A proline in a loop of the target, a DUF4183 domain-containing protein from Paenibacillaceae, lies at the heart of the site that this nanobody covers.

Target sequence: MLPEVNRYFYLSPTDIQLNSPVTIPATQFTNDQGQPVTEFVTLGPSSYSSLFLNGILQKSSLSRISANALTLNAMGGTIYAGTSIILEIIHFSVIMDP

Starting nanobody: EVQLLESGGGEVQPGGSLRLSCAASGFTISDYDMSWYRQAPGKQREWVSVIRKSGSTKYAESVKGRFTISRDNAKNTLYLQMSSLRAEDTAVYYCARIYQTSSNEILVSWGQGTLVTVKP

Predicted complex (target, then binder):
Amino acid sequence: MLPEVNRYFYLSPTDIQLNSPVTIPATQFTNDQGQPVTEFVTLGPSSYSSLFLNGILQKSSLSRISANALTLNAMGGTIYAGTSIILEIIHFSVIMDP
Amino acid sequence: EVQLLESGGGEVQPGGSLRLSCAASGFTISDYDMSWYRQAPGKQREWVSVIRKSGSTKYAESVKGRFTISRDNAKNTLYLQMSSLRAEDTAVYYCARIYQTSSNEILVSWGQGTLVTVKP
């Protein structure tokens, strides 16, 4: 199996209060090449994701992911301006020689 | 229509100063959190500073003490006063408006950017 790794980068522009769910569109992220993103890769049964805040891996209960957005759940607290938010999606596929 | 027009970029010697301006139209600047970002060639975009609706400010550690964000509500203009400039400050600087929709989406509108070059 060979993993396909996709990383998406966002810098919080202001304080984000998590007293209610907050949505960040995928178009606000950049990829590993610094290019704008239009959609996140589709999550499937052979995929999983990791969310990092300032390099620290977060519990999966903090977030929900769709092709067009990252949603941060209402867990309380504040994500401060300048916080690095990194979404990593890993997809496993089987490579079959012809 | 929302427009952000940055100006004031140019070449400067190390230790020099520049003031960047961002003329806003289509919205009232004091109703929104406003930020500056920068992007050096071949690098990821970097957050620089925010001025909140309340008027409070925050800075990235790399610029704290050297840069000052401000706004002139009468002119509907955001500013970034940069001093003690270093080669690492060379980048295109972008003005950004942060808008939180009624459905709690955080949307960012960008200007075209203005280039700051600090000579080595």
């Amino acid at each position: 199996m060979l993993p396909e790794v996709n990383r998406y980068f966002y810098l919080s522009p202001t304080d984000i209060q998590l007293n209610s769910p907050v949505t960040i569109p995928a178009t606000q992220f950049t990829n590993d090449q610094g290019q704008p993103v239009t959609e996140f890769v589709t999550l499937g049964p052979s995929s999983y994701s990791s969310l990092f805040l300032n390099g620290i891996l977060q519990k999966s209960s903090l977030s929900r992911i769709s092709a067009n957005a990252l949603t941060l759940n209402a867990m309380g607290g504040t994500i401060y301006a300048g916080t690095s938010i990194i979404l990593e999606i890993i997809h496993f596929s089987v490579i079959m020689d012809p | 229509e929302v427009q952000l027009l940055e100006s004031g970029g140019g070449e400067v010697q190390p230790g020099g100063s520049l003031r960047l301006s961002c003329a806003a139209s289509g919205f009232t600047i004091s109703d929104y959190d406003m930020s500056w970002y920068r992007q050096a060639p071949g690098k990821q975009r970097e957050w620089v500073s925010v001025i909140r609706k309340s008027g409070s400010t925050k800075y990235a550690e790399s610029v704290k003490g050297r840069f000052t964000i401000s706004r002139d509500n009468a002119k509907n203009t955001l500013y970034l006063q940069m001093s003690s400039l270093r080669a690492e400050d060379t980048a295109v600087y972008y003005c950004a408006r942060i808008y939180q929709t009624s459905s709690n989406e955080i949307l960012v509108s960008w200007g075209q950017g203005t280039l700051v070059t600090v000579k080595p």

Numbering is sequential along each chain and follows no antibody scheme. That proline, target Pro13, meets binder Ser35, Tyr37, Trp47 and Ile98, while the binder's CDR3 loop pairs backbone to backbone with target Thr23. Nothing here is measured in a laboratory: the structures are predicted, and each effect is judged from the modelled interface. Each variant is built on the best design so far, the incumbent, and compared with it.

## Variant 1: position 108

Changing valine 108 to leucine in CDR3 is predicted to be very harmful. Valine rests against target Gln28 and makes a backbone hydrogen bond to it, whereas the variant has no reliable binding pose. The longer side chain may fit less well.

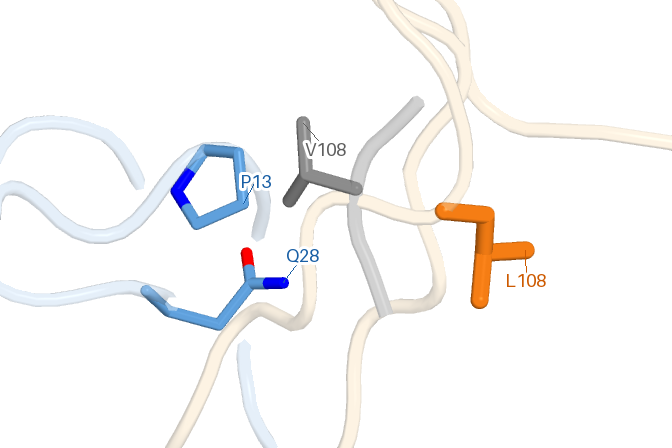
Valine 108 (gray) to leucine (orange), overlaid on the incumbent's pose, with target Pro13 and Gln28 in blue. Each close-up shows one of several predicted models, with close polar atoms joined by dashes; only those that persist from model to model count as bonds in the text.

## Variant 2: position 107

Leucine 107 to tyrosine in CDR3 is predicted to be helpful, and the variant becomes the incumbent. Tyrosine keeps leucine's contact with target Pro25 and also reaches Gln28, plausibly because its ring offers a broader surface. Elsewhere, binder Lys58 gains a salt bridge to target Asp15, and binder Asn104 and Val108 meet target Val22 and Pro13, respectively. Binder Gln44 loses its hydrogen bond to target Asn31.

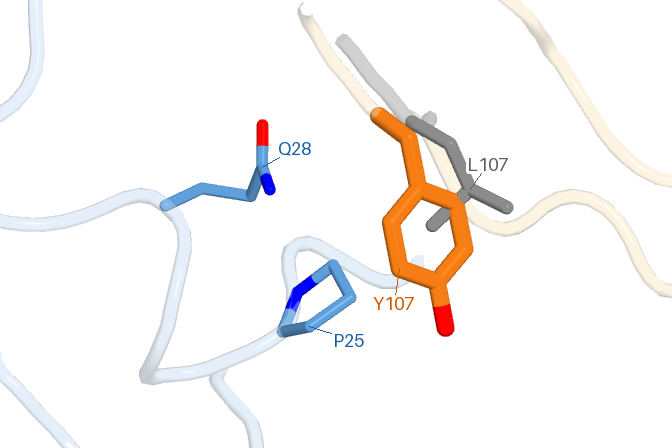
Leucine 107 to tyrosine, beside target Pro25 and Gln28.

## Variant 3: position 33

In CDR1, aspartate 33 to asparagine is predicted to be very harmful. Aspartate touches and hydrogen-bonds to target Thr14, but with asparagine the binder cannot be placed confidently. Their similar shapes suggest that the charged carboxylate, a stronger acceptor, matters.

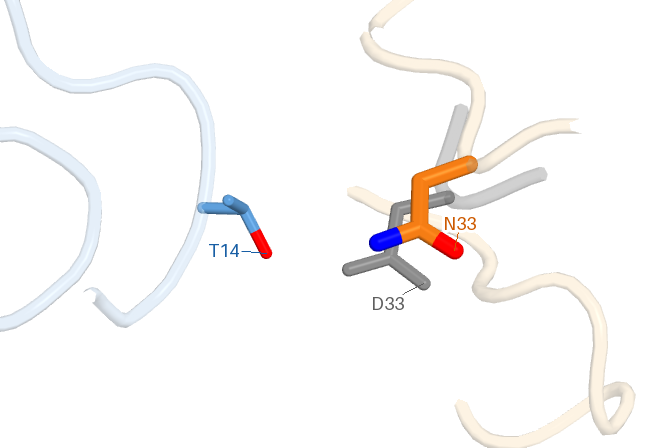
Aspartate 33 to asparagine, beside target Thr14.

## Variant 4: position 107

The prediction for tyrosine 107 to proline is strongly harmful. Tyrosine lies against target Pro25 and Gln28, while proline yields no dependable complex. It removes the aromatic surface and may distort the adjoining backbone pairing.

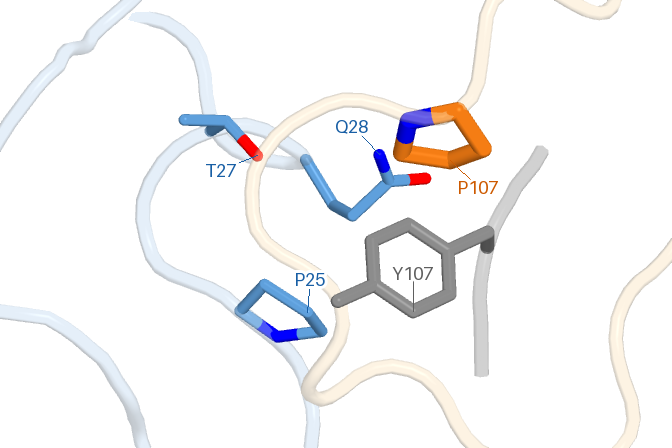
Tyrosine 107 to proline, overlaid on the incumbent's pose near target Pro25, Thr27 and Gln28.

## Variant 5: position 58

Lysine 58 to histidine in CDR2 is predicted to be very harmful. Lysine forms a salt bridge with target Asp15, and the variant's placement is uncertain. The lost bridge need not be the cause, since the ring itself may be poorly accommodated.

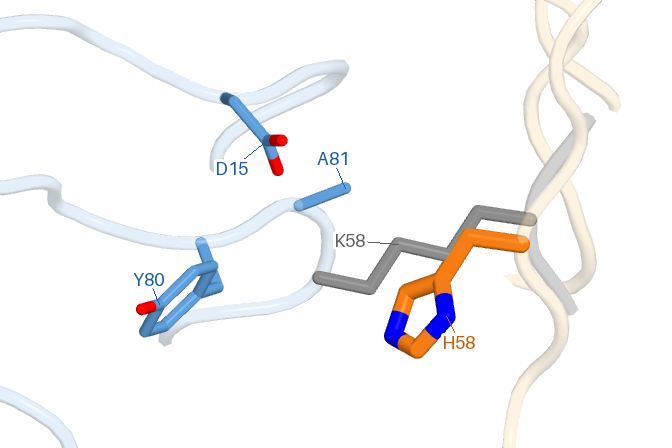
Lysine 58 to histidine, with target Asp15, Tyr80 and Ala81.

## Variant 6: position 35

Changing serine 35 to tyrosine in CDR1 is predicted to be severely harmful. Serine hydrogen-bonds to the backbone of target Pro13, and no credible pose emerges with tyrosine. There is probably too little room for a ring.

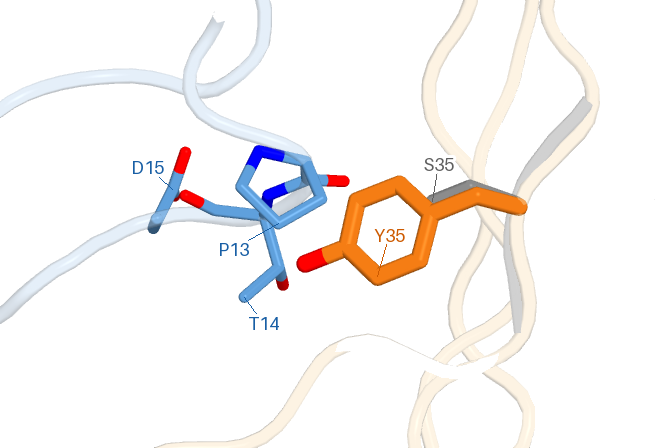
Serine 35 to tyrosine, overlaid on the incumbent's pose near target Pro13, Thr14 and Asp15.

## Variant 7: positions 98, 100 and 106

Together, isoleucine 98 to valine, glutamine 100 to leucine and isoleucine 106 to leucine, all in CDR3, are predicted to be helpful and are carried forward. Val98 preserves the contact with target Pro13, and Leu100 grazes target Val22, where glutamine has no steady partner. Leu106 keeps the packing on target Ile16 and the pairing with Thr23, although it and binder Asn104 stop packing against target Val22. The hydrophobic fit may improve, but no single substitution can be credited.

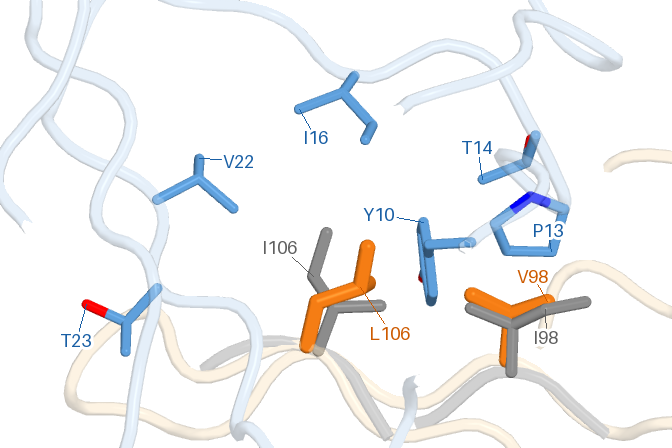
Isoleucine 106 to leucine and isoleucine 98 to valine, with target Pro13, Ile16, Val22 and Thr23.

## Variant 8: positions 50, 52 and 106

Valine 50 to threonine and arginine 52 to aspartate in CDR2, with leucine 106 to isoleucine, are predicted to be very harmful. Thr50 still touches target Thr14 and adds a hydrogen bond to the Pro13 backbone, while Ile106 adds contacts with target Val22 and Ile24. However, binder Trp47 loses its hold on Pro13, and Arg52's salt bridge to target Asp15 disappears. Reversing the charge near Asp15 is a likely cause, though it is not isolated.

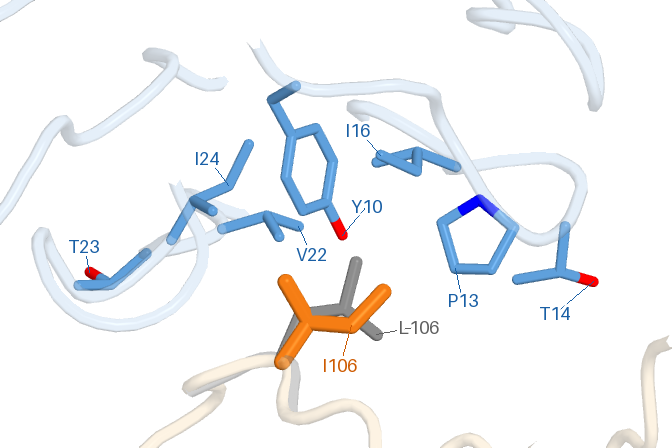
Leucine 106 to isoleucine, with target Ile16, Val22, Thr23 and Ile24.

## Variant 9: positions 58, 98 and 108

Combining lysine 58 to serine, valine 98 to proline and valine 108 to leucine is predicted to be harmful. Ser58 gives up the bridge to target Asp15, Pro98 shifts from target Pro13 to Thr14, and Leu108 retains valine's contacts. Binder Gln44 picks up target Phe9, but binder Trp47 loses its hydrogen bond to Pro13. A looser fit around that proline may be responsible.

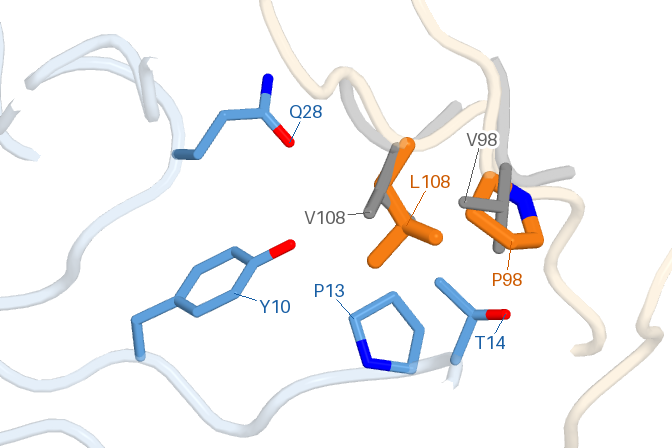
Valine 108 to leucine and valine 98 to proline, with target Tyr10, Pro13, Thr14 and Gln28.

## Variant 10: position 58

Alone, lysine 58 to serine is predicted to be harmless but essentially neutral, so the incumbent stays. The salt bridge to target Asp15 goes and nothing replaces it. It appears dispensable, perhaps because binder Arg52 already pairs with that aspartate.

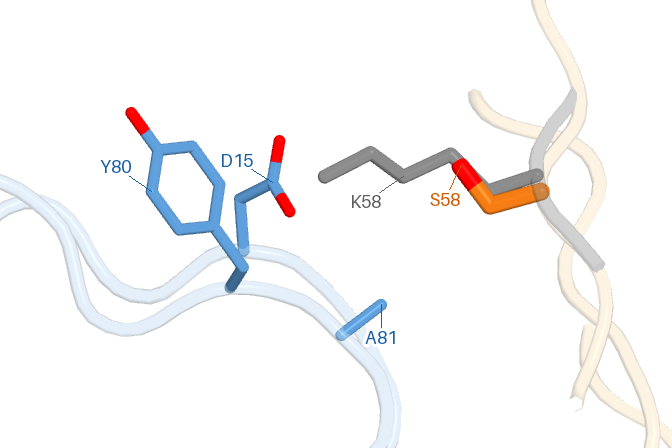
Lysine 58 to serine, with target Asp15, Tyr80 and Ala81.

## Variant 11: positions 52 and 106

Arginine 52 to tyrosine with leucine 106 to threonine is predicted to be very harmful. No reliable pose remains. The pair removes the positive charge facing target Asp15 and shrinks the hydrophobic side chain against target Ile16, and either loss could contribute.

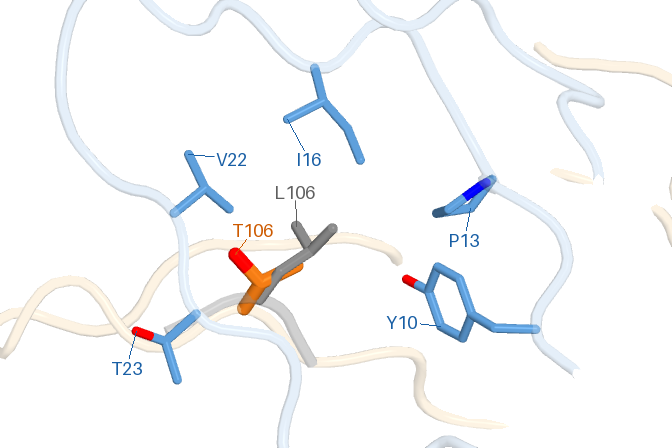
Leucine 106 to threonine, overlaid on the incumbent's pose near target Ile16, Val22 and Thr23.

## Variant 12: positions 58 and 99

Pairing lysine 58 to serine with tyrosine 99 to arginine in CDR3 is predicted to be helpful, and both enter the incumbent. Ser58 again drops the bridge to target Asp15. Since that substitution alone is neutral, the gain points to Arg99. Neither tyrosine nor arginine steadily touches the target there, so the contacts do not explain it.

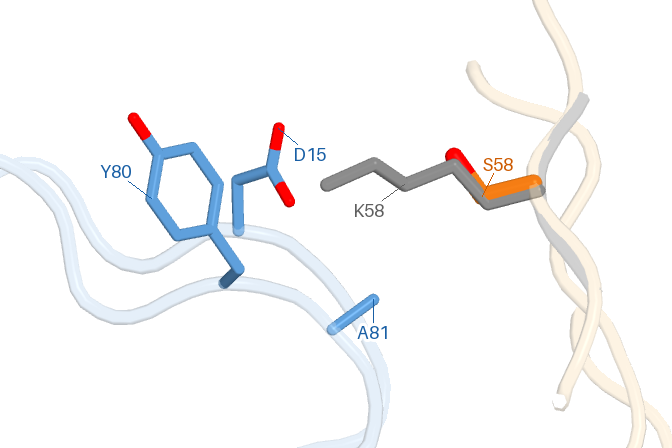
Lysine 58 to serine, near target Asp15, Tyr80 and Ala81.

## Variant 13: positions 107 and 108

For tyrosine 107 to leucine plus valine 108 to leucine, the predicted effect is very harmful. The incumbent's residues cover target Pro25 and Pro13, respectively, while the variant finds no convincing placement. This agrees with the earlier single substitutions, which favor tyrosine and valine over leucine.

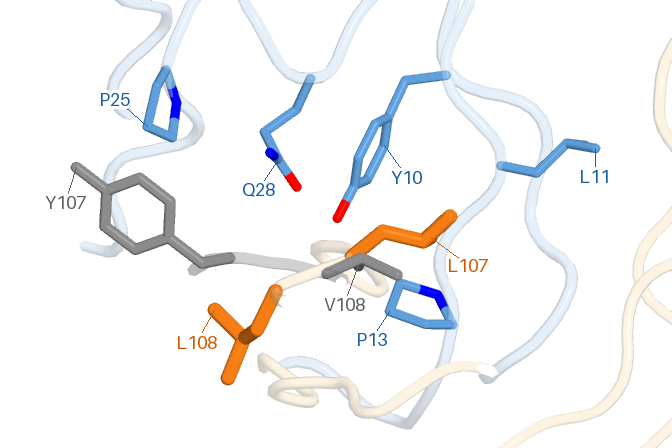
Tyrosine 107 and valine 108 to leucine, overlaid on the incumbent's pose near target Pro13, Pro25 and Gln28.

## Variant 14: positions 98 and 108

Valine 98 to tryptophan with valine 108 to isoleucine is predicted to be harmful. Both positions keep their contacts, Ile108 adds target Tyr10, and binder Leu106 gains target Val22 and Ile24. Yet binder Asn104 loses its hydrogen bond to the backbone of target Pro21, suggesting that the extra bulk nudges CDR3 out of position.

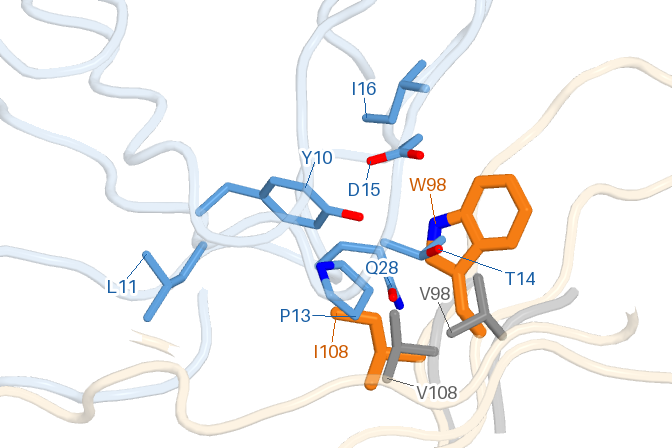
Valine 98 to tryptophan and valine 108 to isoleucine, with target Tyr10, Pro13, Thr14 and Gln28.

## Variant 15: position 54

In CDR2, serine 54 to aspartate is predicted to be harmful. Neither residue has a lasting partner on the target, leaving the result unexplained by direct contacts.

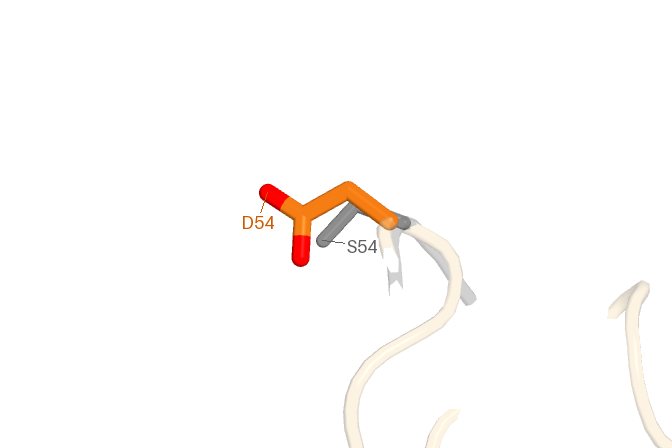
Serine 54 to aspartate, with no target residue close enough to draw.

## Variant 16: positions 52, 100 and 107

Arginine 52 to glutamate, leucine 100 to glutamine and tyrosine 107 to proline are jointly predicted to be very harmful. The replaced residues bridge to target Asp15, brush Val22 and cover Pro25, respectively, and the variant has no trustworthy pose. Pro107 is damaging alone in variant 4, and repulsion between Glu52 and target Asp15 may add to that.

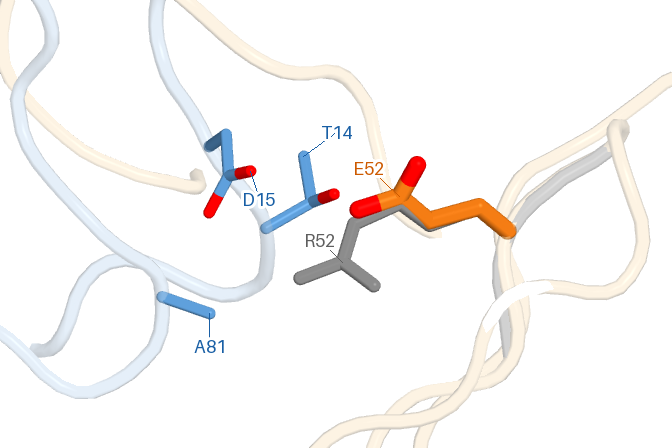
Arginine 52 to glutamate, overlaid on the incumbent's pose near target Thr14, Asp15 and Ala81.

## Variant 17: positions 33 and 106

Aspartate 33 to asparagine with leucine 106 to methionine is predicted to be severely harmful. Defined contacts with target Thr14, Ile16 and Thr23 give way to an uncertain complex. Asn33 could suffice, as in variant 3, so methionine's own effect is unknown.

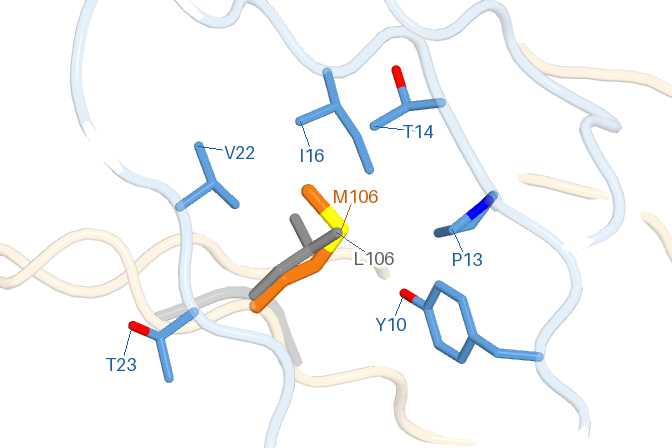
Leucine 106 to methionine, with target Thr14, Ile16, Val22 and Thr23.

## Variant 18: position 31

Aspartate 31 to serine in CDR1 is predicted to be harmless, making no appreciable difference, and is not adopted. Neither side chain engages the target steadily, which fits this tolerance.

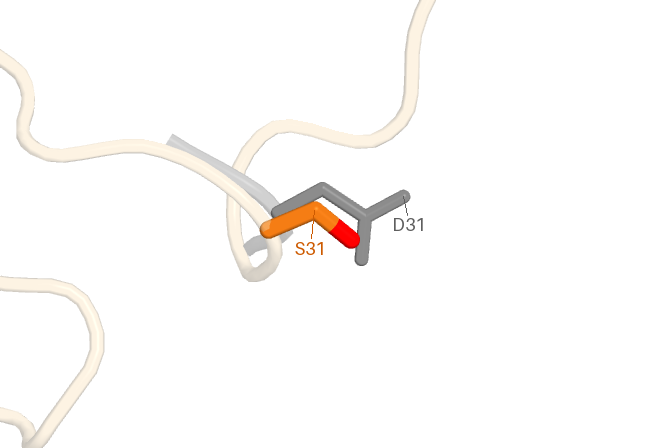
Aspartate 31 to serine, with no target residue close enough to draw.

## The resulting design and the target's preferences

Variant 12 is the best design overall. It differs from the start by Ser58, Val98, Arg99, Leu100, Leu106 and Tyr107 and is predicted to be far better, although its modelled interface is only moderately confident.

Final nanobody: EVQLLESGGGEVQPGGSLRLSCAASGFTISDYDMSWYRQAPGKQREWVSVIRKSGSTSYAESVKGRFTISRDNAKNTLYLQMSSLRAEDTAVYYCARVRLTSSNELYVSWGQGTLVTVKP

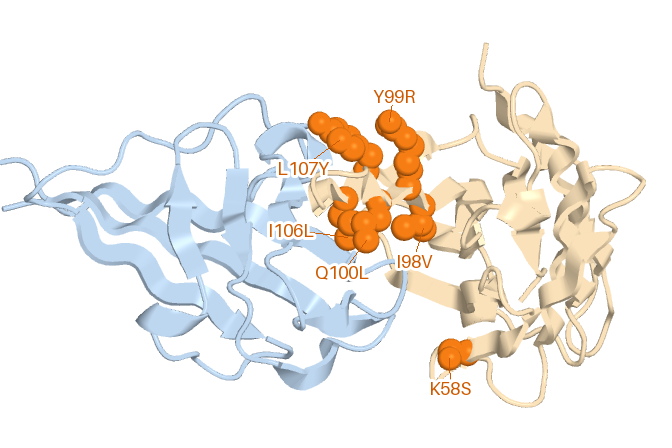
The final complex, with the target pale blue, the binder pale orange and side chains that differ from the start as orange spheres.

The predictions favor a close fit around target Pro13, built from the binder's aromatic framework residues Tyr37 and Trp47, a small hydroxyl at Ser35, and compact valines at 98 and 108. Next to it, target Thr14 is best served by the carboxylate of binder Asp33, and target Asp15 apparently by the positive charge of binder Arg52, though that arginine is only ever replaced in combinations.

Along CDR3, the favored designs pair the backbones of Asn104 and Leu106 with target Thr23, set a hydrophobic residue 106 against target Ile16, and lay the ring of Tyr107 on target Pro25. Binder Arg99 is also favored despite having no steady contact.

The predictions argue against proline at 107, asparagine at 33, histidine at 58, new acidic residues in CDR2, and added bulk at 35, 108 and possibly 98. Extra contacts alone are a poor guide, since variants that gain packing while losing established polar bonds fare worse.